# Reshaping a minibinder against RibD

The surface that concerns us lay across a helical stretch and neighbouring strands of RibD, a riboflavin biosynthesis protein from Streptomyces. A 65-residue minibinder covered it with its first helix, its second strand and the adjoining loops.

The target sequence, possibly a single domain, was: MGYIASGISMSLDGFVTGPGPTRERPLGARGGALRRWLDEPMATGDRVLLAGMRARTGAVVMGRNGYAPYEGGTAGPLGPTPCVVLTHTPPKPDEVGAPEVFTFVTGGIGEALERAGELAGGKDVVLHGASPVQQALRAGLVDELCVSLTPVILGSGTRLFDNLEGVHVQLERLQVVMSPGVTHLRFLVSR

The binder began as: MRRVEIYIDGEPAEDAPDYDDLEWIARALEAAGITEMDYVDADGERLRLRLEVEGDRLILHVERL

Modelled complex:
Amino acid sequence: MGYIASGISMSLDGFVTGPGPTRERPLGARGGALRRWLDEPMATGDRVLLAGMRARTGAVVMGRNGYAPYEGGTAGPLGPTPCVVLTHTPPKPDEVGAPEVFTFVTGGIGEALERAGELAGGKDVVLHGASPVQQALRAGLVDELCVSLTPVILGSGTRLFDNLEGVHVQLERLQVVMSPGVTHLRFLVSR
Amino acid sequence: MRRVEIYIDGEPAEDAPDYDDLEWIARALEAAGITEMDYVDADGERLRLRLEVEGDRLILHVERL
Repeated sequence: MGYIASGISMSLDGFVTGPGPTRERPLGARGGALRRWLDEPMATGDRVLLAGMRARTGAVVMGRNGYAPYEGGTAGPLGPTPCVVLTHTPPKPDEVGAPEVFTFVTGGIGEALERAGELAGGKDVVLHGASPVQQALRAGLVDELCVSLTPVILGSGTRLFDNLEGVHVQLERLQVVMSPGVTHLRFLVSR
Repeated sequence: MRRVEIYIDGEPAEDAPDYDDLEWIARALEAAGITEMDYVDADGERLRLRLEVEGDRLILHVERL
């Protein structure tokens, strides 16, 4: 049985990028702080969490901005793991460097998650980026919310929890994994 | 997948209220190739985890610290 889960680093003030993310700088200005816990040597708990999440992931759902760093490349963020890209402006087929990894959908988050669920083969579907998380939350389609909370205040950038007017979600804490550079939080989402 | 068995301070814990979280951790330890880790559970309890693989069994030994 596969869950629909988030898996994302964020600042204490809720940003998943700094300002001005680009293809070449996907975390924006000062966003490198969000990834510092991934630097070698990684803390043991961080390695265990990342390995566990990767082992459970069968497909990824991302938006156009999440796709941009991989445009024309040979793999996705989890290598050969299938990725569904939700976009109104899909690339031409001959512009996709890894067509066996990336599937493009235009029919909304429900279609994207259905497609990713088929590709996931019973494993989890992971939401990559603020926009897919926000859309899935608004649709009531998130089973687990997992954030890697980093000890930084970015002040601006892309907020994870934005565009959620009228959304009221109860969370049950399932897991806390702490290391010097990050606190990992896993919640069950009540519907 | 191997069957997960959990022991807390040497006693079987198959009905523990946090069994699903400990099962997740056991499988994560296996995936990471790591056999020992200190862990803080959802209630703030400090635990020492030791993973043992025996055939098709994945055995997590939990020691309260």

Every structure and outcome here came from computation, and no binding was measured. A script chose the replacements, always in the binder, and each variant was compared with the parent sequence, meaning the best design up to that point.

## A28M and A42G

We began with A28, in the binder's first helix, which rested against target V48, and A42, in a loop, which made a backbone hydrogen bond with target R173. Predicted affinity fell sharply. The variant could not be placed reliably on the target. Methionine may have crowded the helix contact, or glycine may have loosened the loop.

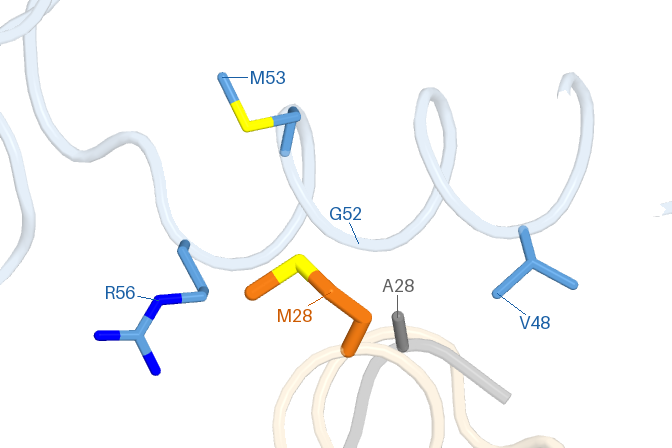
A28M beside target V48, G52, M53 and R56, with the old side chain gray, the new one orange and target residues blue. Only one of the repeated predictions is pictured each time, with dashes for its possible hydrogen bonds; the description keeps to bonds found in a majority of the models.

## W24E, L29M and A42P

On the same helix, W24 lay against target L49, G52, M53, Q175 and R186, while L29 touched target V48. Both were replaced along with A42, the loop's link to target R173. This variant ranked far lower, with no dependable binding geometry. Losing the broad indole ring was a plausible cause, though proline also removes a backbone hydrogen-bond donor.

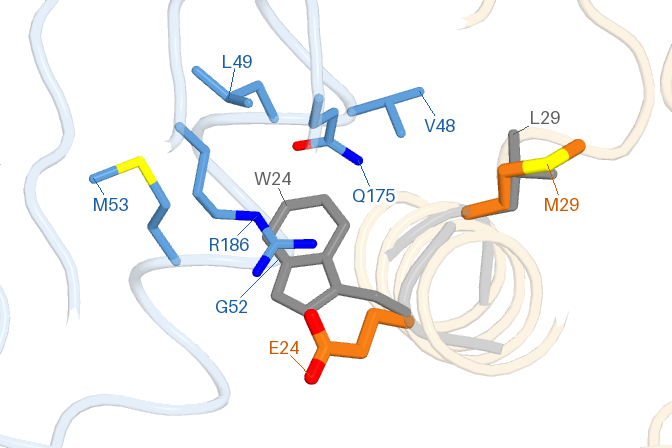
W24E and L29M, laid onto the parent's pose, with target V48, L49, G52, M53, Q175 and R186.

## A28N and A42L

The alanines facing target V48 and R173 now became asparagine and leucine. The result was a large decrease in predicted affinity. The model settled on no convincing complex, so it could not show which larger side chain, if either, fitted badly.

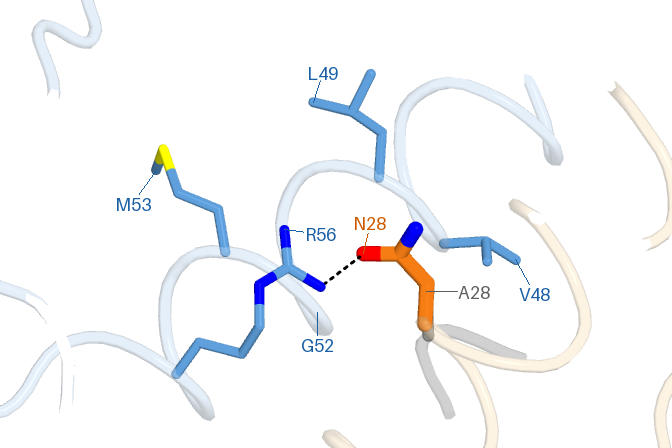
A28N among target V48, L49, G52, M53 and R56.

## W24R and D38I

Here W24, which spanned the target's helix and strands, became arginine, and D38, a strand residue without a lasting target contact, became isoleucine. Predicted affinity dropped steeply, and the binder's placement became uncertain. A flexible positive side chain probably made a poor substitute for a flat ring between target L49 and the positive R186.

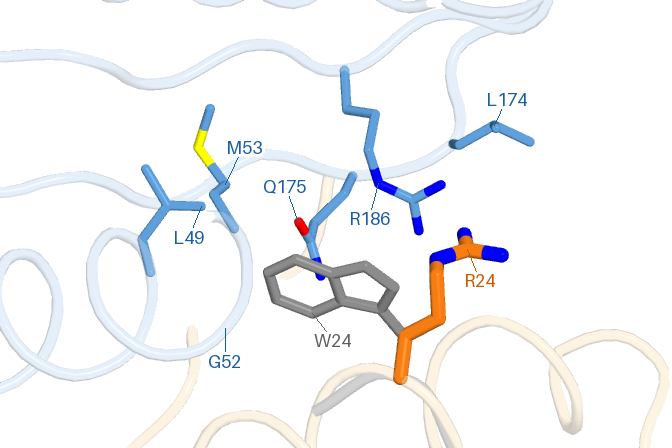
W24R, laid onto the parent's pose, with target L49, G52, M53, L174, Q175 and R186.

## L29M, E36V and V40I

L29 leaned on target V48. In the binder's second strand, E36 had no regular partner on the target, and V40 met target M178. The variant ranked lower. It yielded no trustworthy pose, leaving no contacts to explain the effect of these fairly modest changes.

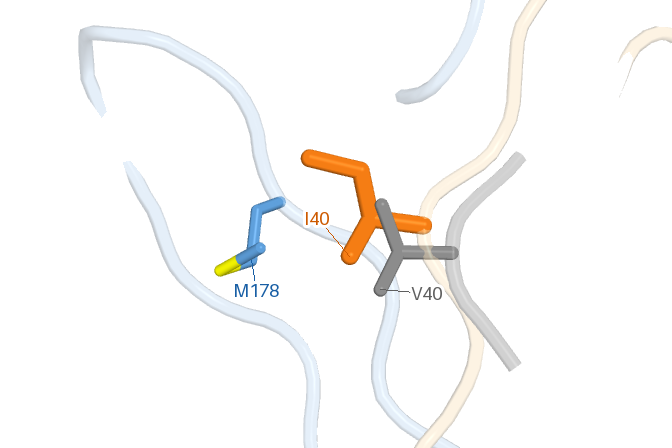
V40I next to target M178.

## W24R, M37I and V40I

Arginine again replaced the tryptophan lying between target L49 and R186. Isoleucines replaced M37, which touched target T44 and V48, and V40, beside target M178. Predicted affinity decreased greatly, again without a credible complex. Both arginine variants had now fared alike with different companions, which cast suspicion on W24R.

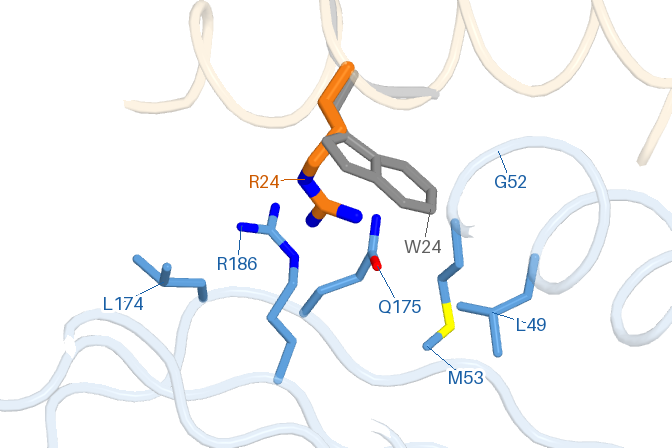
W24R, laid onto the parent's pose, near target L49, G52, M53, L174, Q175 and R186.

## L29A and I34A

L29 touched target V48, and I34, in the loop after the binder's helix, covered target T44, R47 and V48. Trimming both to alanine made predicted affinity fall. No reliable arrangement emerged, perhaps because too little nonpolar surface remained to enclose V48.

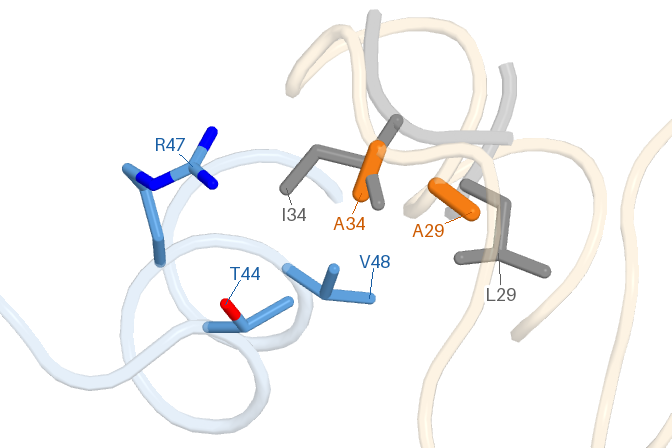
I34A and L29A facing target T44, R47 and V48.

## D21N, A28S and V40I

D21, on the binder's helix, formed a salt bridge with target R186. A28 sat against target V48, and V40 against target M178. With these three replaced, predicted affinity rose, and the variant became the parent sequence.

N21 hydrogen-bonded to R186 and to the backbone of target L174, also resting against that residue. S28 kept V48 and added a hydrogen bond to target R56, while I40 stayed on M178. Elsewhere, binder Y39 reached target V177, W24 left target G52 and M53, and M37 left target T44. Unlike aspartate, asparagine can donate hydrogen bonds as well as accept them. The new polar links probably helped, although no replacement was tested alone.

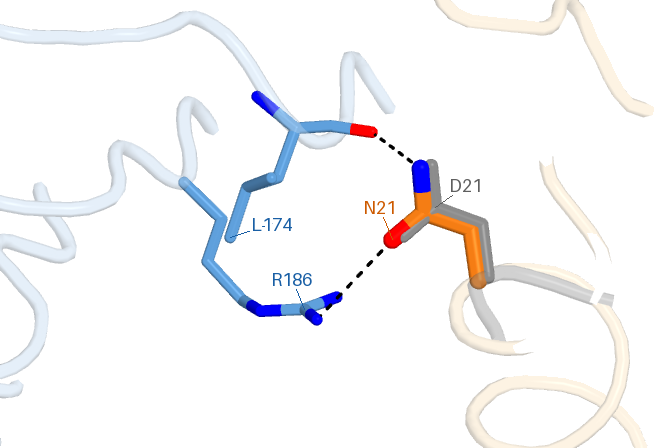
D21N with target L174 and R186.

## W24Q and I34W

In the new parent sequence, W24 contacted target L49, R56, Q175 and R186, and I34 still covered target T44, R47 and V48. This variant ranked much lower and had no well-defined pose. Glutamine carries no charge, so the loss of the ring itself may have mattered, but the bulky tryptophan in the loop could also have interfered.

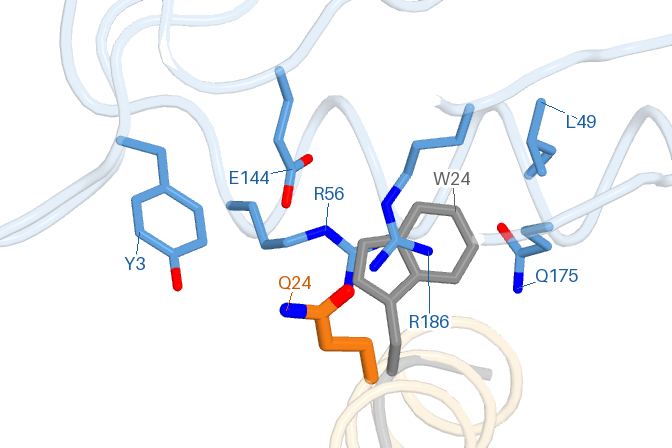
W24Q, laid onto the parent's pose, with target Y3, L49, R56, E144, Q175 and R186.

## A31V, I34V and M37F

All three original residues faced the target's helix: A31 at A51, I34 at T44, R47 and V48, and M37 at V48. Predicted affinity decreased. Binder V31 added target A55, V34 let go of R47, and F37 exchanged V48 for T44 and G45. Weaker coverage of V48 was one possible reason, but the effects could not be separated.

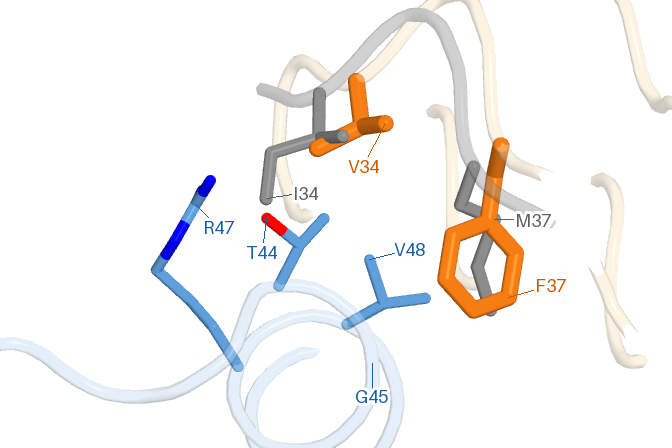
I34V and M37F against target T44, G45, R47 and V48.

## I25M and I34V

I25, on the binder's helix, only grazed target Q175. It was replaced together with I34, the loop residue over target T44, R47 and V48. The pair ranked higher and was carried into the parent sequence. M25 brushed target V48, L49 and Q175, while V34 held T44 and V48 without R47. These light contacts did not clearly explain the gain.

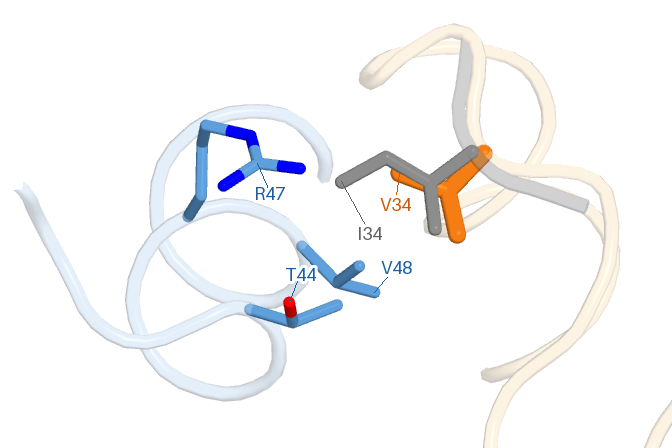
I34V beside target T44, R47 and V48.

## W24E, S28D and Y39I

W24 lay against target L49, R56, Q175 and R186, with a backbone hydrogen bond to R56. S28 touched target V48 and hydrogen-bonded to R56. Y39, on the binder's strand, hydrogen-bonded to target Q175 and rested on it and V177. Replacing all three brought a large fall in predicted affinity.

E24 formed salt bridges with R56 and R186, and D28 formed one with R56 while touching V48 and G52. I39 found no lasting partner, and binder N21 traded its bond to the target's L174 backbone for one to Q175. Exposed charge pairs compete with water, and they apparently could not make up for the lost aromatic packing.

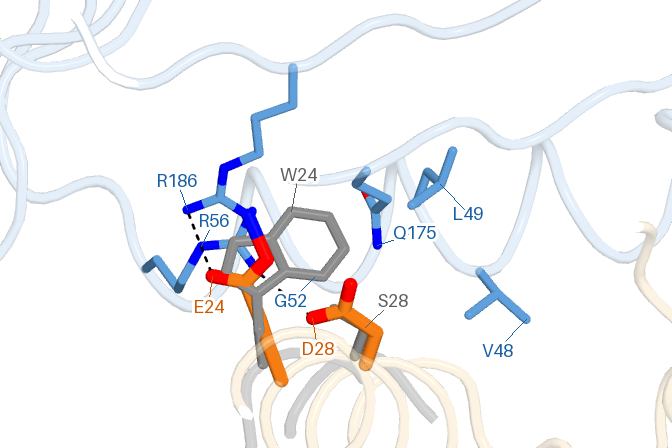
W24E and S28D with target V48, L49, G52, R56, Q175 and R186.

## W24E, S28D and Y39M

The same acids replaced W24 and S28 near target R56, but Y39, the partner of target Q175 and V177, became methionine. Once more the variant ranked far below the parent sequence. The salt bridges reappeared, M39 did not engage the target consistently, and binder N21 lost its bond to target R186. The shared acidic pair looked the likelier problem.

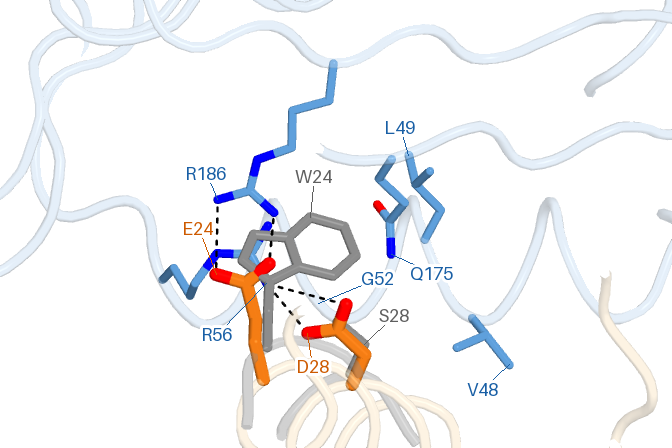
W24E and S28D amid target V48, L49, G52, R56, Q175 and R186.

## A32S and Y39D

A32, on the binder's helix, touched target V48, and Y39 lay across target Q175 and V177. Predicted affinity decreased markedly. S32 kept its contact, whereas D39 merely skimmed target Q175 and V176. A short charged group probably suited this partly nonpolar strand poorly, though a hydroxyl beside V48 may have added to the cost.

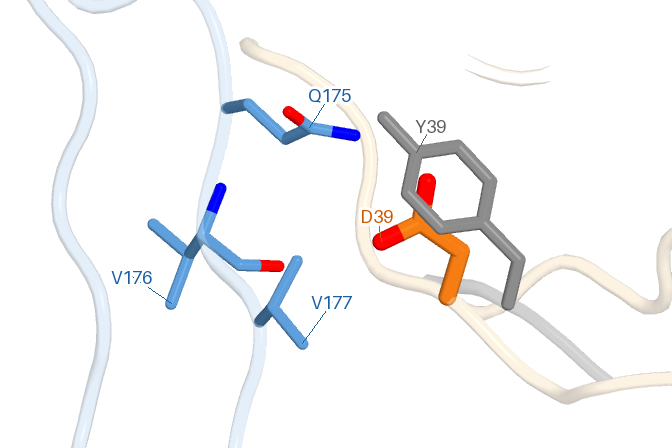
Y39D near target Q175, V176 and V177.

## W24E, M25Y and A31V

These replacements all lay on the binder's helix: W24 in its site between target L49, R56, Q175 and R186, M25 lightly touching target V48, L49 and Q175, and A31 at target A51. Predicted affinity fell a long way.

E24 paired with both arginines, Y25 met V48, and V31 extended to target A55. Contacts shifted elsewhere too, with binder N21 losing target R186 and M37 moving from target V48 to T44. A ring next door seemed unable to stand in for W24.

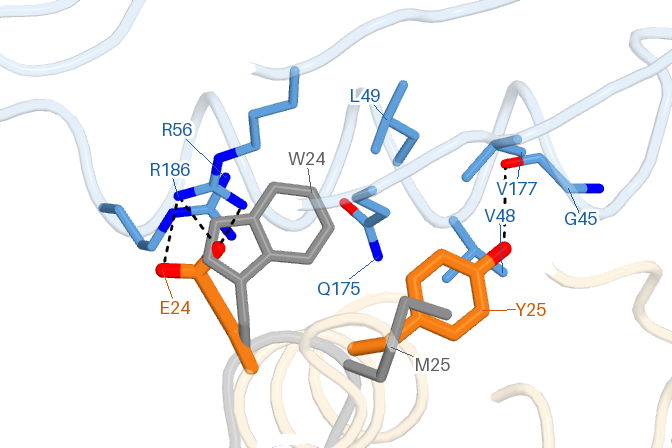
W24E and M25Y with target G45, V48, L49, R56, Q175, V177 and R186.

## Y39I and D43V

Y39 hydrogen-bonded to target Q175 and covered V177, while D43, in the following loop, had no persistent target contact. Predicted affinity increased, and both replacements joined the parent sequence.

I39 rested on V177, and V43 grazed target R173. Binder M37 also reached V177, and I40 now lay against target V176 and formed a backbone-to-backbone hydrogen bond with it. Isoleucine favors strand conformations and may have let the two strands pair more closely. It had done no such thing alongside W24E and S28D, so any benefit seemed to depend on context, and D43V may have contributed.

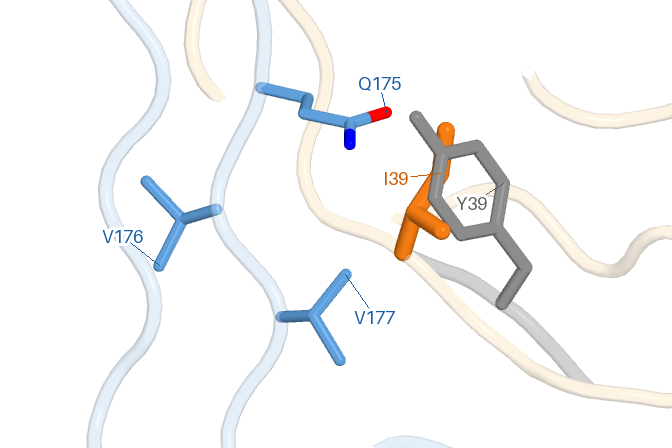
Y39I along target Q175, V176 and V177.

## S28N, A42T and V43S

S28 touched target V48 and hydrogen-bonded to R56. A42 used its backbone to bond with target R173 and L174, also resting on L174, and V43 lightly met R173. The variant ranked lower.

N28 preserved the serine's contacts and added target G52. T42 lost the backbone bond to L174, and S43 still brushed R173. Binder I39 and I40 lost their hold on target V177 and V176, suggesting that the strand pairing had loosened.

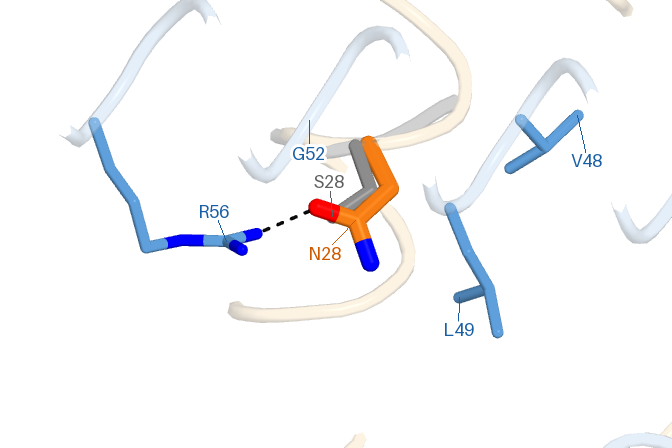
S28N with target V48, L49, G52 and R56.

## M37L and D38T

M37 bridged target V48 and V177, while its strand neighbour D38 had no stable contact. Predicted affinity was essentially unchanged, and the parent sequence was retained. L37 touched target T44, G45 and V48, and T38 remained unengaged. The new helix contacts may have offset the loss of V177.

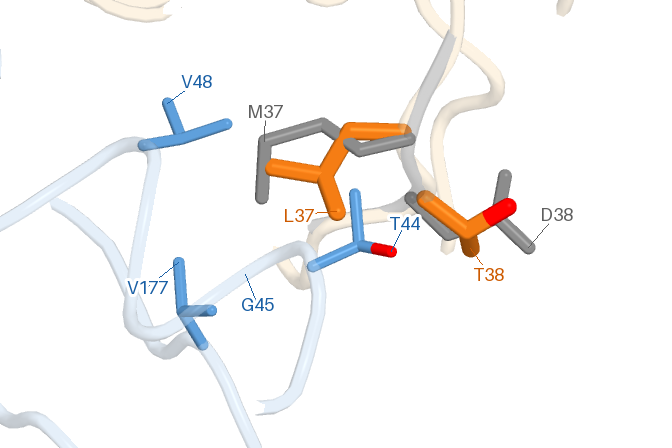
M37L and D38T near target T44, G45, V48 and V177.

## What the target asked of a binder

The best design came from the Y39I and D43V variant and also carried D21N, I25M, A28S, I34V and V40I. It ranked far higher than the starting design, with a confidently predicted interface.

Its sequence was: MRRVEIYIDGEPAEDAPDYDNLEWMARSLEAAGVTEMDIIDAVGERLRLRLEVEGDRLILHVERL

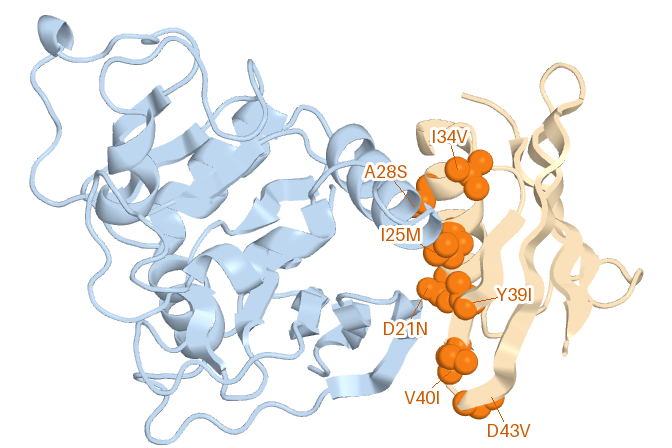
The final complex, with the target pale blue, the binder pale orange and side chains that differ from the start as orange spheres.

The predictions favored tryptophan at binder position 24, against target L49, R56, Q175 and R186. Every variant that replaced it ranked far lower, though each carried other changes. Around it, they favored neutral hydrogen-bonding groups: N21 for the target's L174 backbone and R186, and a small S28 for R56.

On the target's helix, the preferred arrangement surrounded V48 with the binder's nonpolar L29, A32, V34 and M37, with A31 against target A51. Leucine was tolerated at 37. Along the target's strand, the predictions favored branched nonpolar side chains, binder I39 on V177 and I40 on V176 and M178, together with backbone pairing from I40 and A42. Every variant that replaced that alanine ranked lower.

Within the limits of these combined replacements, the predictions argued against trading the tryptophan for salt bridges, placing acids at 28 or 39, or stripping nonpolar cover from target V48.